# Substitutions in an antibody Fv against a glutaredoxin domain-containing protein

The target, a glutaredoxin domain-containing protein: MLEIFGWDPEDFRCGPCLKAKRLAETRGMVYDFIPLAKEKIEENHALNREELEKRMAEHAIELKTLPQIFFDGKLIGGFDDFKAKIQALEEERWNRM

The starting Fv, with its heavy chain (HC) and light chain (LC) each numbered sequentially: VH: QVQLQQWGAGLLKPSETLSLTCAVYGGSFNDYFWSWIRQPPGKGLEWIGEIDVSGGTYYNPSLKSRVTMSVDTSKNQFSLKVSSVTAADTAVYFCARDGTGGPLMGVWGKGTTVTVSS VL: QSVLTQPPSASGTPGQRVSISCSGSSSDFFSLNVWWYQQLPGTAPKLLIFANNQRPSGVPDRFSGSKSGTSASLAISGLRSEDEADYYCAAYEISNYAWVFGTGTKVTVL

All structures and effects on binding described here are computed predictions, not laboratory measurements.

## HC V53A

Trimming HC Val53 in CDR-H2 to alanine leaves predicted binding about the same. Either side chain rests against target Arg13, which suggests that valine's extra methyl groups add little. The starting Fv remains the parent, the best design so far and the basis for the next variant.

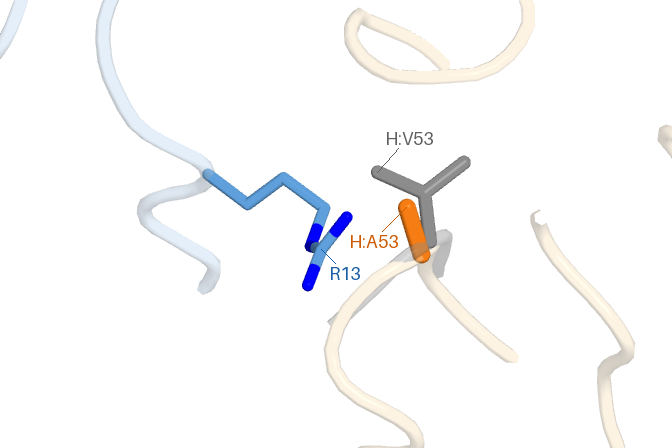
HC V53A beside target Arg13, with the old side chain in gray, the new one in orange and the target in blue. The close-ups each come from a single predicted structure, whose polar contacts are dashed; the text follows the consensus of the predictions, so the two can differ.

## HC S54N

Asparagine at the next CDR-H2 position makes no appreciable difference to the calculation. HC Ser54 only grazes target Gly15, whereas Asn54 lies against target Arg13 and hydrogen-bonds to its backbone. The cost of taking the amide out of water may offset the new bond. Serine stays.

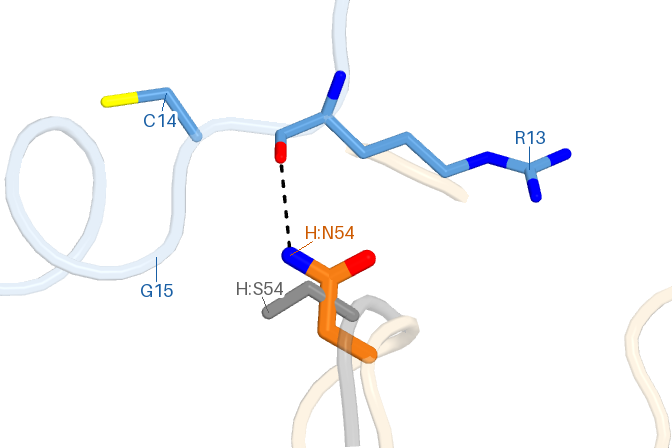
HC S54N with target Arg13, Cys14 and Gly15.

## HC F33L

With leucine in place of HC Phe33 in CDR-H1, the variant is predicted to bind better. Both side chains pack against Leu18, Lys19 and Arg22 on a target helix, so the differences lie around them. HC Asp52 gains a salt bridge to target Lys19 and contact with Gly15, and HC Thr73 gains a hydrogen bond to target Arg13. The backbone of LC Asp28 loses its hydrogen bond to target Arg27.

The smaller leucine plausibly preserves the hydrophobic contact while letting nearby polar groups reach their partners. This variant becomes the parent.

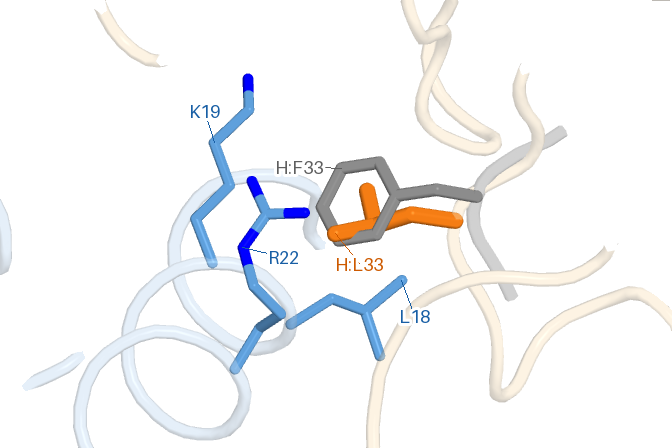
HC F33L with target Leu18, Lys19 and Arg22.

## HC G56L

Replacing HC Gly56 in CDR-H2 with leucine is strongly disfavored by the calculation. Glycine sits at the fringe of target Lys19. Leucine merely brushes target Gly15, and HC Leu33 loses its packing against Lys19. The loop may need glycine's small size or backbone freedom to fit beside this helix, and the parent keeps it.

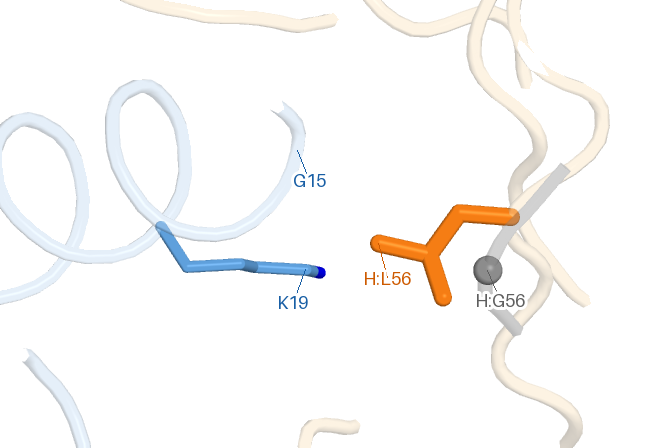
HC G56L with target Gly15 and Lys19.

## LC L32A

The modelled interaction gets stronger when LC Leu32 in CDR-L1 becomes alanine. Alanine still packs against target Arg27, while the LC Asp28 backbone regains its hydrogen bond to that arginine and framework residue LC Thr70 comes against target Trp94. Less bulk probably lets the loop settle better on the target. The substitution is carried forward.

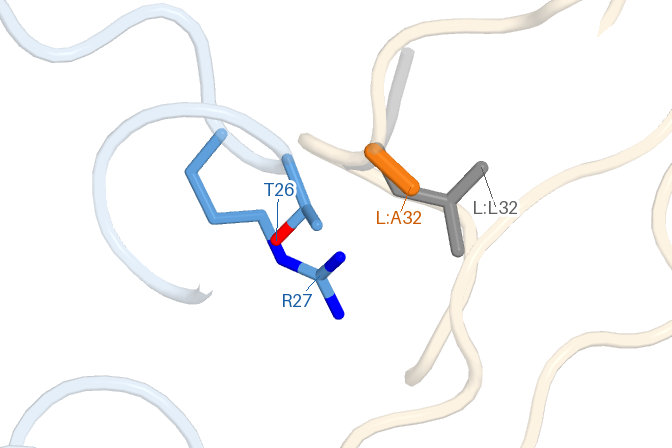
LC L32A with target Thr26 and Arg27.

## LC A32E

A variant with glutamate at the same position is predicted to bind more weakly. LC Glu32 keeps the contact with target Arg27 and adds a salt bridge, and LC Ile94 also meets the arginine, but the backbone hydrogen bond from LC Asp28 disappears. Since alanine outperforms both leucine and glutamate, size appears to matter more here than complementary charge. Alanine is retained.

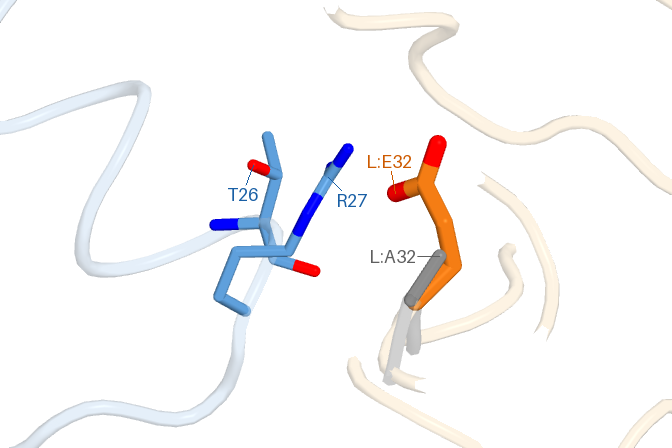
LC A32E with target Thr26 and Arg27.

## HC D31S

Exchanging HC Asp31 in CDR-H1 for serine is computed to be favorable. In the parent, the aspartate rests on target Pro9 with its negative charge close to that of target Glu10. Serine keeps the proline contact and hydrogen-bonds to Glu10, as HC Ser28 now does too. The likely benefit is that a hydroxyl donor replaces a repelling carboxylate. Ser31 joins the parent.

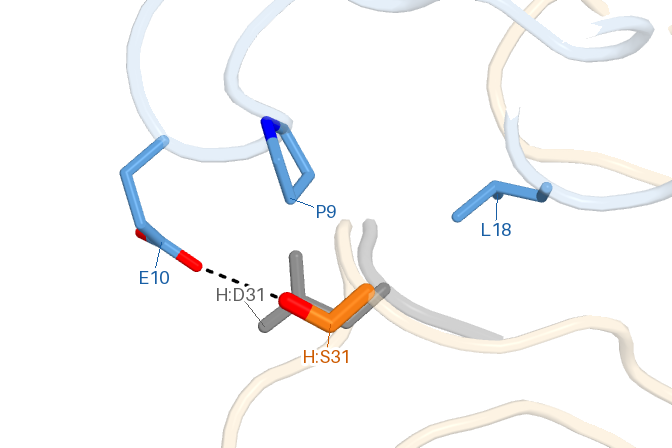
HC D31S with target Pro9, Glu10 and Leu18.

## LC F30Y

With tyrosine for LC Phe30 in CDR-L1, the variant is predicted to bind about as well as the parent. Phenylalanine lies against Arg93 and Met97 near the target's C terminus. Tyrosine also reaches target Trp94, while the LC Asp28 backbone loses its hydrogen bond to target Arg27. These changes may cancel, or each may count for little. Phenylalanine remains.

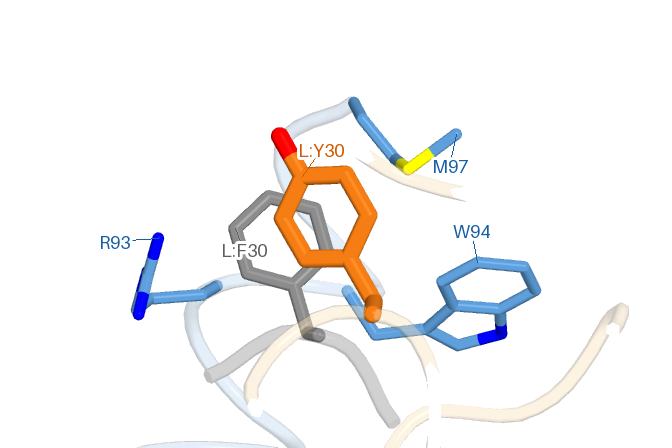
LC F30Y with target Arg93, Trp94 and Met97.

## HC T100D

The calculation is essentially indifferent to aspartate in place of HC Thr100 in CDR-H3. Threonine packs against target Lys21 and Arg22. Aspartate gives up that packing, pairs with neither basic residue and only skims target Glu25. The threonine contacts therefore seem dispensable, but with nothing gained the parent is unchanged.

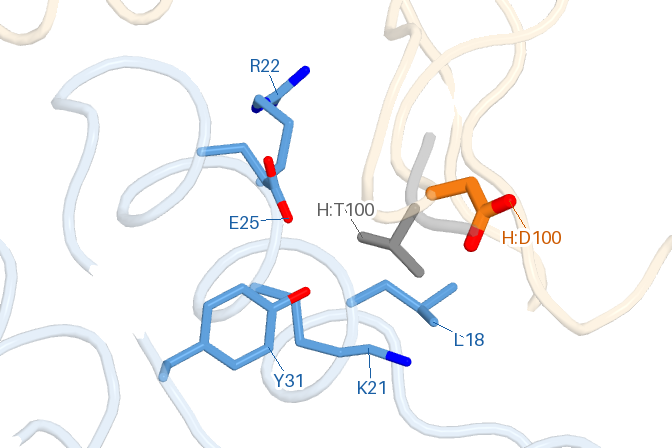
HC T100D with target Leu18, Lys21, Arg22, Glu25 and Tyr31.

## HC D52E

Lengthening HC Asp52 in CDR-H2 to glutamate makes the modelled interaction much weaker. Aspartate fits against target Gly15 and Lys19 and forms a salt bridge with the lysine. Glutamate retains only the Gly15 contact. The charge is identical, so the extra methylene presumably carries the carboxylate out of position. Aspartate is kept.

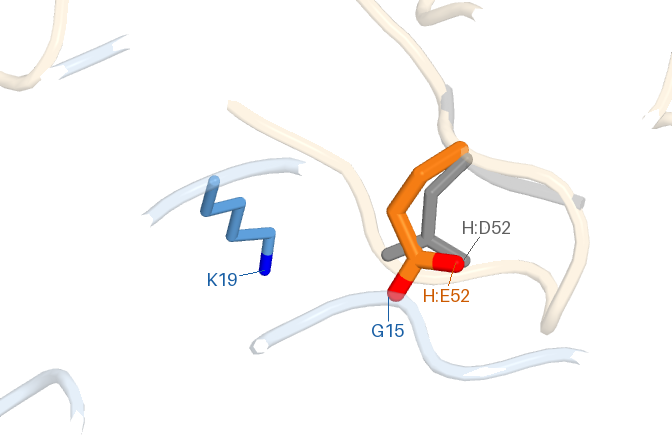
HC D52E with target Gly15 and Lys19.

## HC S54D

The variant with aspartate for HC Ser54 is predicted to bind worse. In the current parent, this CDR-H2 serine hydrogen-bonds to the backbone of target Arg13, whereas aspartate bonds to the backbone of target Gly15.

The similarly sized asparagine is tolerated in an earlier parent, which points to charge or hydrogen-bonding role more than bulk. Serine and asparagine can donate to a backbone carbonyl, and a carboxylate cannot. The substitution is dropped.

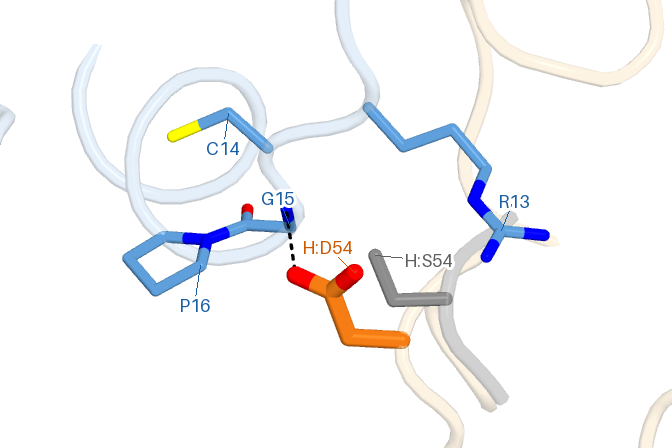
HC S54D with target Arg13, Cys14, Gly15 and Pro16.

## HC S28H

Histidine in place of HC Ser28 in CDR-H1 is computed to be roughly neutral. It hydrogen-bonds to target Glu10 just as serine does, so the site seems to have room for either donor without rewarding the larger one. The parent keeps serine.

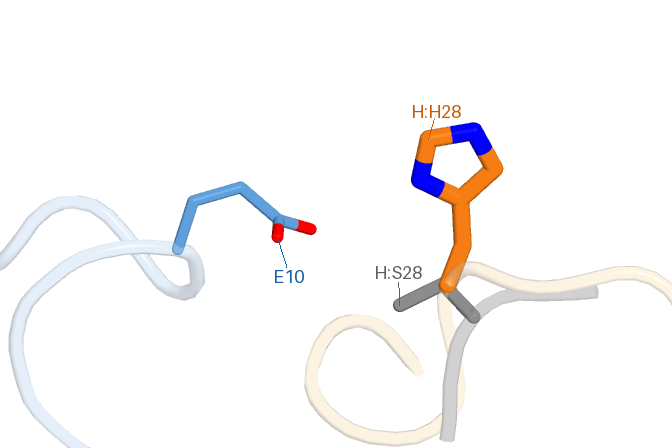
HC S28H with target Glu10.

## LC D28N

Predicted binding hardly moves when LC Asp28 in CDR-L1 becomes asparagine. The amide removes a negative charge near target Glu90, and the backbone hydrogen bond to target Arg27 persists. Elsewhere, HC Ser28 loses its bond to target Glu10. The repulsion from Glu90 may be mild, or its relief may be offset by that loss. Asparagine is not adopted.

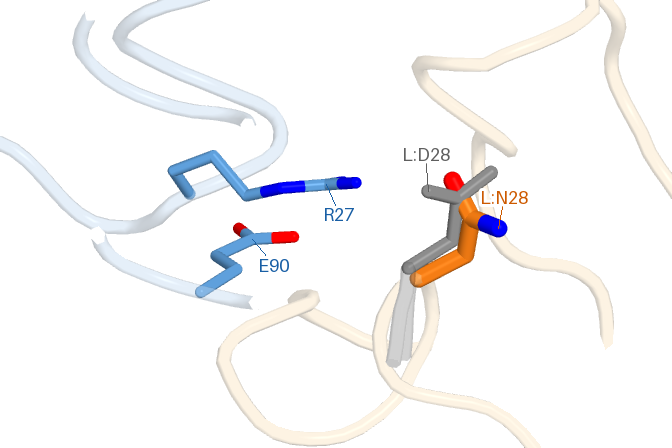
LC D28N with target Arg27 and Glu90.

## LC Y97D

Changing LC Tyr97 in CDR-L3 to aspartate gives a variant predicted to bind more tightly. Tyrosine lies against Phe79 and Lys83 on a target helix, and aspartate trades that packing for a salt bridge to Lys83. Other contacts lapse: HC Thr100 leaves target Arg22, and target Arg27 loses both the packing of LC Ala32 and the backbone bond from LC Asp28.

A well-placed charge pair apparently outweighs these losses, although removing the bulky ring may also help. This variant becomes the parent.

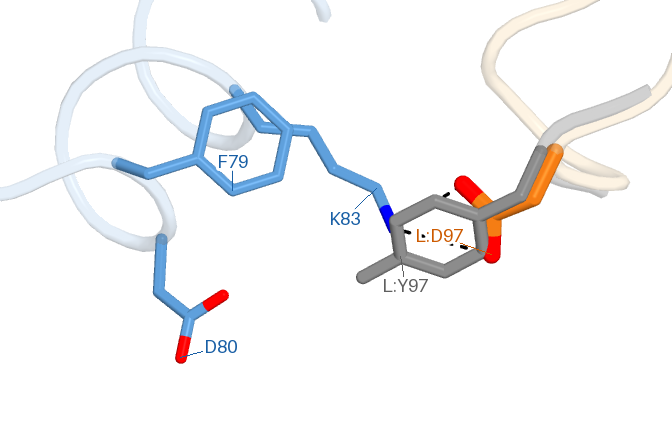
LC Y97D with target Phe79, Asp80 and Lys83.

## HC Y32D

Aspartate for HC Tyr32 in CDR-H1 is neither favored nor disfavored by the calculation. Both residues make only glancing contact with target Leu18. Around target Glu25, backbone hydrogen bonds from HC Gly101 and Gly102 give way to packing by HC Thr100 and Leu104. HC Ser31 also loses its bond to target Glu10. The contacts do not make clear why these losses cost so little. Tyrosine stays.

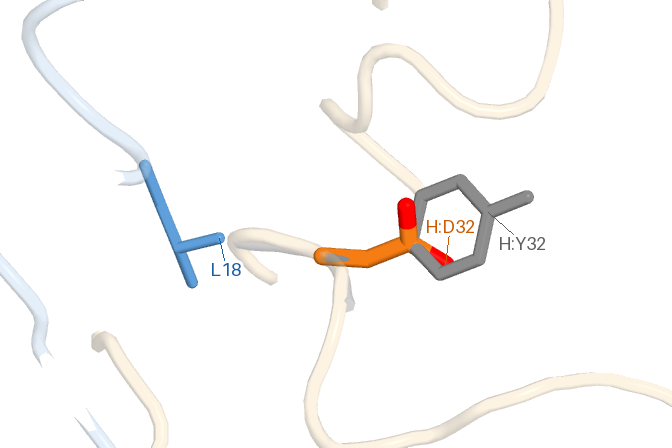
HC Y32D with target Leu18.

## LC S26Y

The modelled interaction holds steady with tyrosine in place of LC Ser26 in CDR-L1. Like serine, the ring stays at the edge of target Trp94, although the LC Asp28 backbone recovers its hydrogen bond to target Arg27. The position seems too peripheral for an aromatic side chain to find useful packing, and serine is retained.

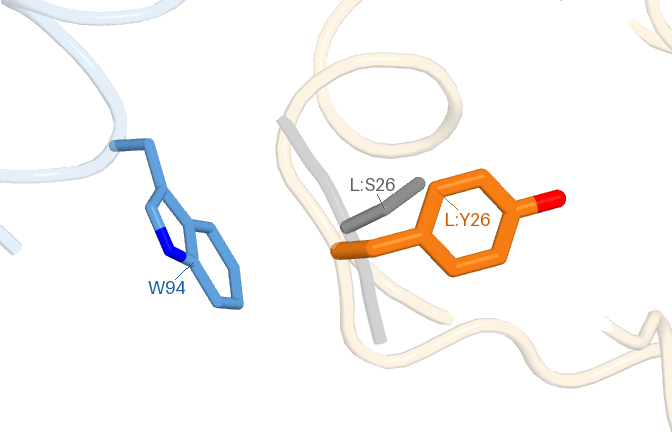
LC S26Y with target Trp94.

## LC F30V

Reducing LC Phe30 to valine has little effect on predicted binding. Valine still meets target Arg93 and Trp94 but falls short of Met97. HC Leu104 gains packing against target Glu25 and Thr26, as HC Gly102 loses its backbone bond to Glu25 and LC Asn33 its packing against Thr26. LC Asp28 exchanges a salt bridge with target Arg27 for a backbone hydrogen bond.

With tyrosine and valine each comparable to phenylalanine, this CDR-L1 site does not appear to require a ring. The parent is kept.

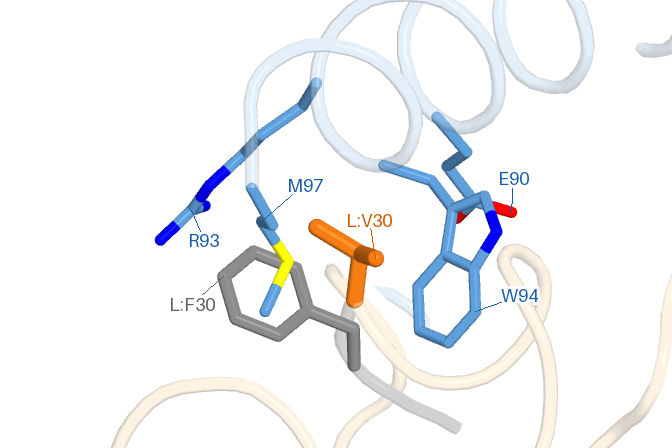
LC F30V with target Glu90, Arg93, Trp94 and Met97.

## HC D31S+F33L with LC L32A+Y97D

The best design of the series combines HC D31S+F33L with LC L32A+Y97D. It is predicted to bind far better than the starting Fv, and its interface is modelled with confidence.

Its sequence: VH: QVQLQQWGAGLLKPSETLSLTCAVYGGSFNSYLWSWIRQPPGKGLEWIGEIDVSGGTYYNPSLKSRVTMSVDTSKNQFSLKVSSVTAADTAVYFCARDGTGGPLMGVWGKGTTVTVSS VL: QSVLTQPPSASGTPGQRVSISCSGSSSDFFSANVWWYQQLPGTAPKLLIFANNQRPSGVPDRFSGSKSGTSASLAISGLRSEDEADYYCAAYEISNDAWVFGTGTKVTVL

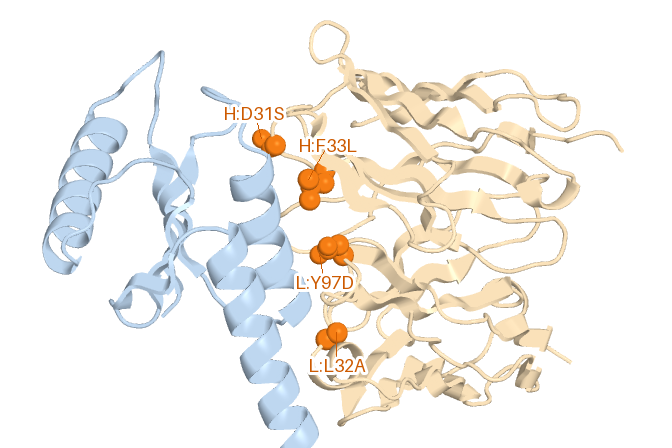
The whole final complex, with the target in pale blue, the binder in pale orange and the side chains that differ from the start as orange spheres.

## What the target asks of a binder

The predictions favor precisely placed acidic side chains opposite the target's basic helical residues. HC Asp52 pairs with target Lys19, LC Asp97 with target Lys83, and HC Glu50 and Asp98, which are not varied here, with target Arg22. At the target's loops they favor neutral hydrogen-bond donors: serine at HC 31 near target Glu10, and serine or asparagine at HC 54 against the backbone of target Arg13.

Modest size is preferred at several close approaches, with leucine at HC 33, glycine at HC 56 and alanine at LC 32. Further modelled packing comes from LC Asn33, Trp35, Tyr92 and Trp99 around target Thr26, and from LC Ile94 against target Leu23, Arg27, Lys83, Ile86 and Gln87, though no variant tests these positions. HC 28, 32, 53 and 100 and LC 26, 28 and 30 tolerate the substitutions tried without predicted gain.

The calculations argue against acidic residues at HC 31 and 54, added bulk at HC 56 or LC 32, and a longer acid at HC 52. A new salt bridge appears to improve predicted binding only where the side chain that makes it also fits.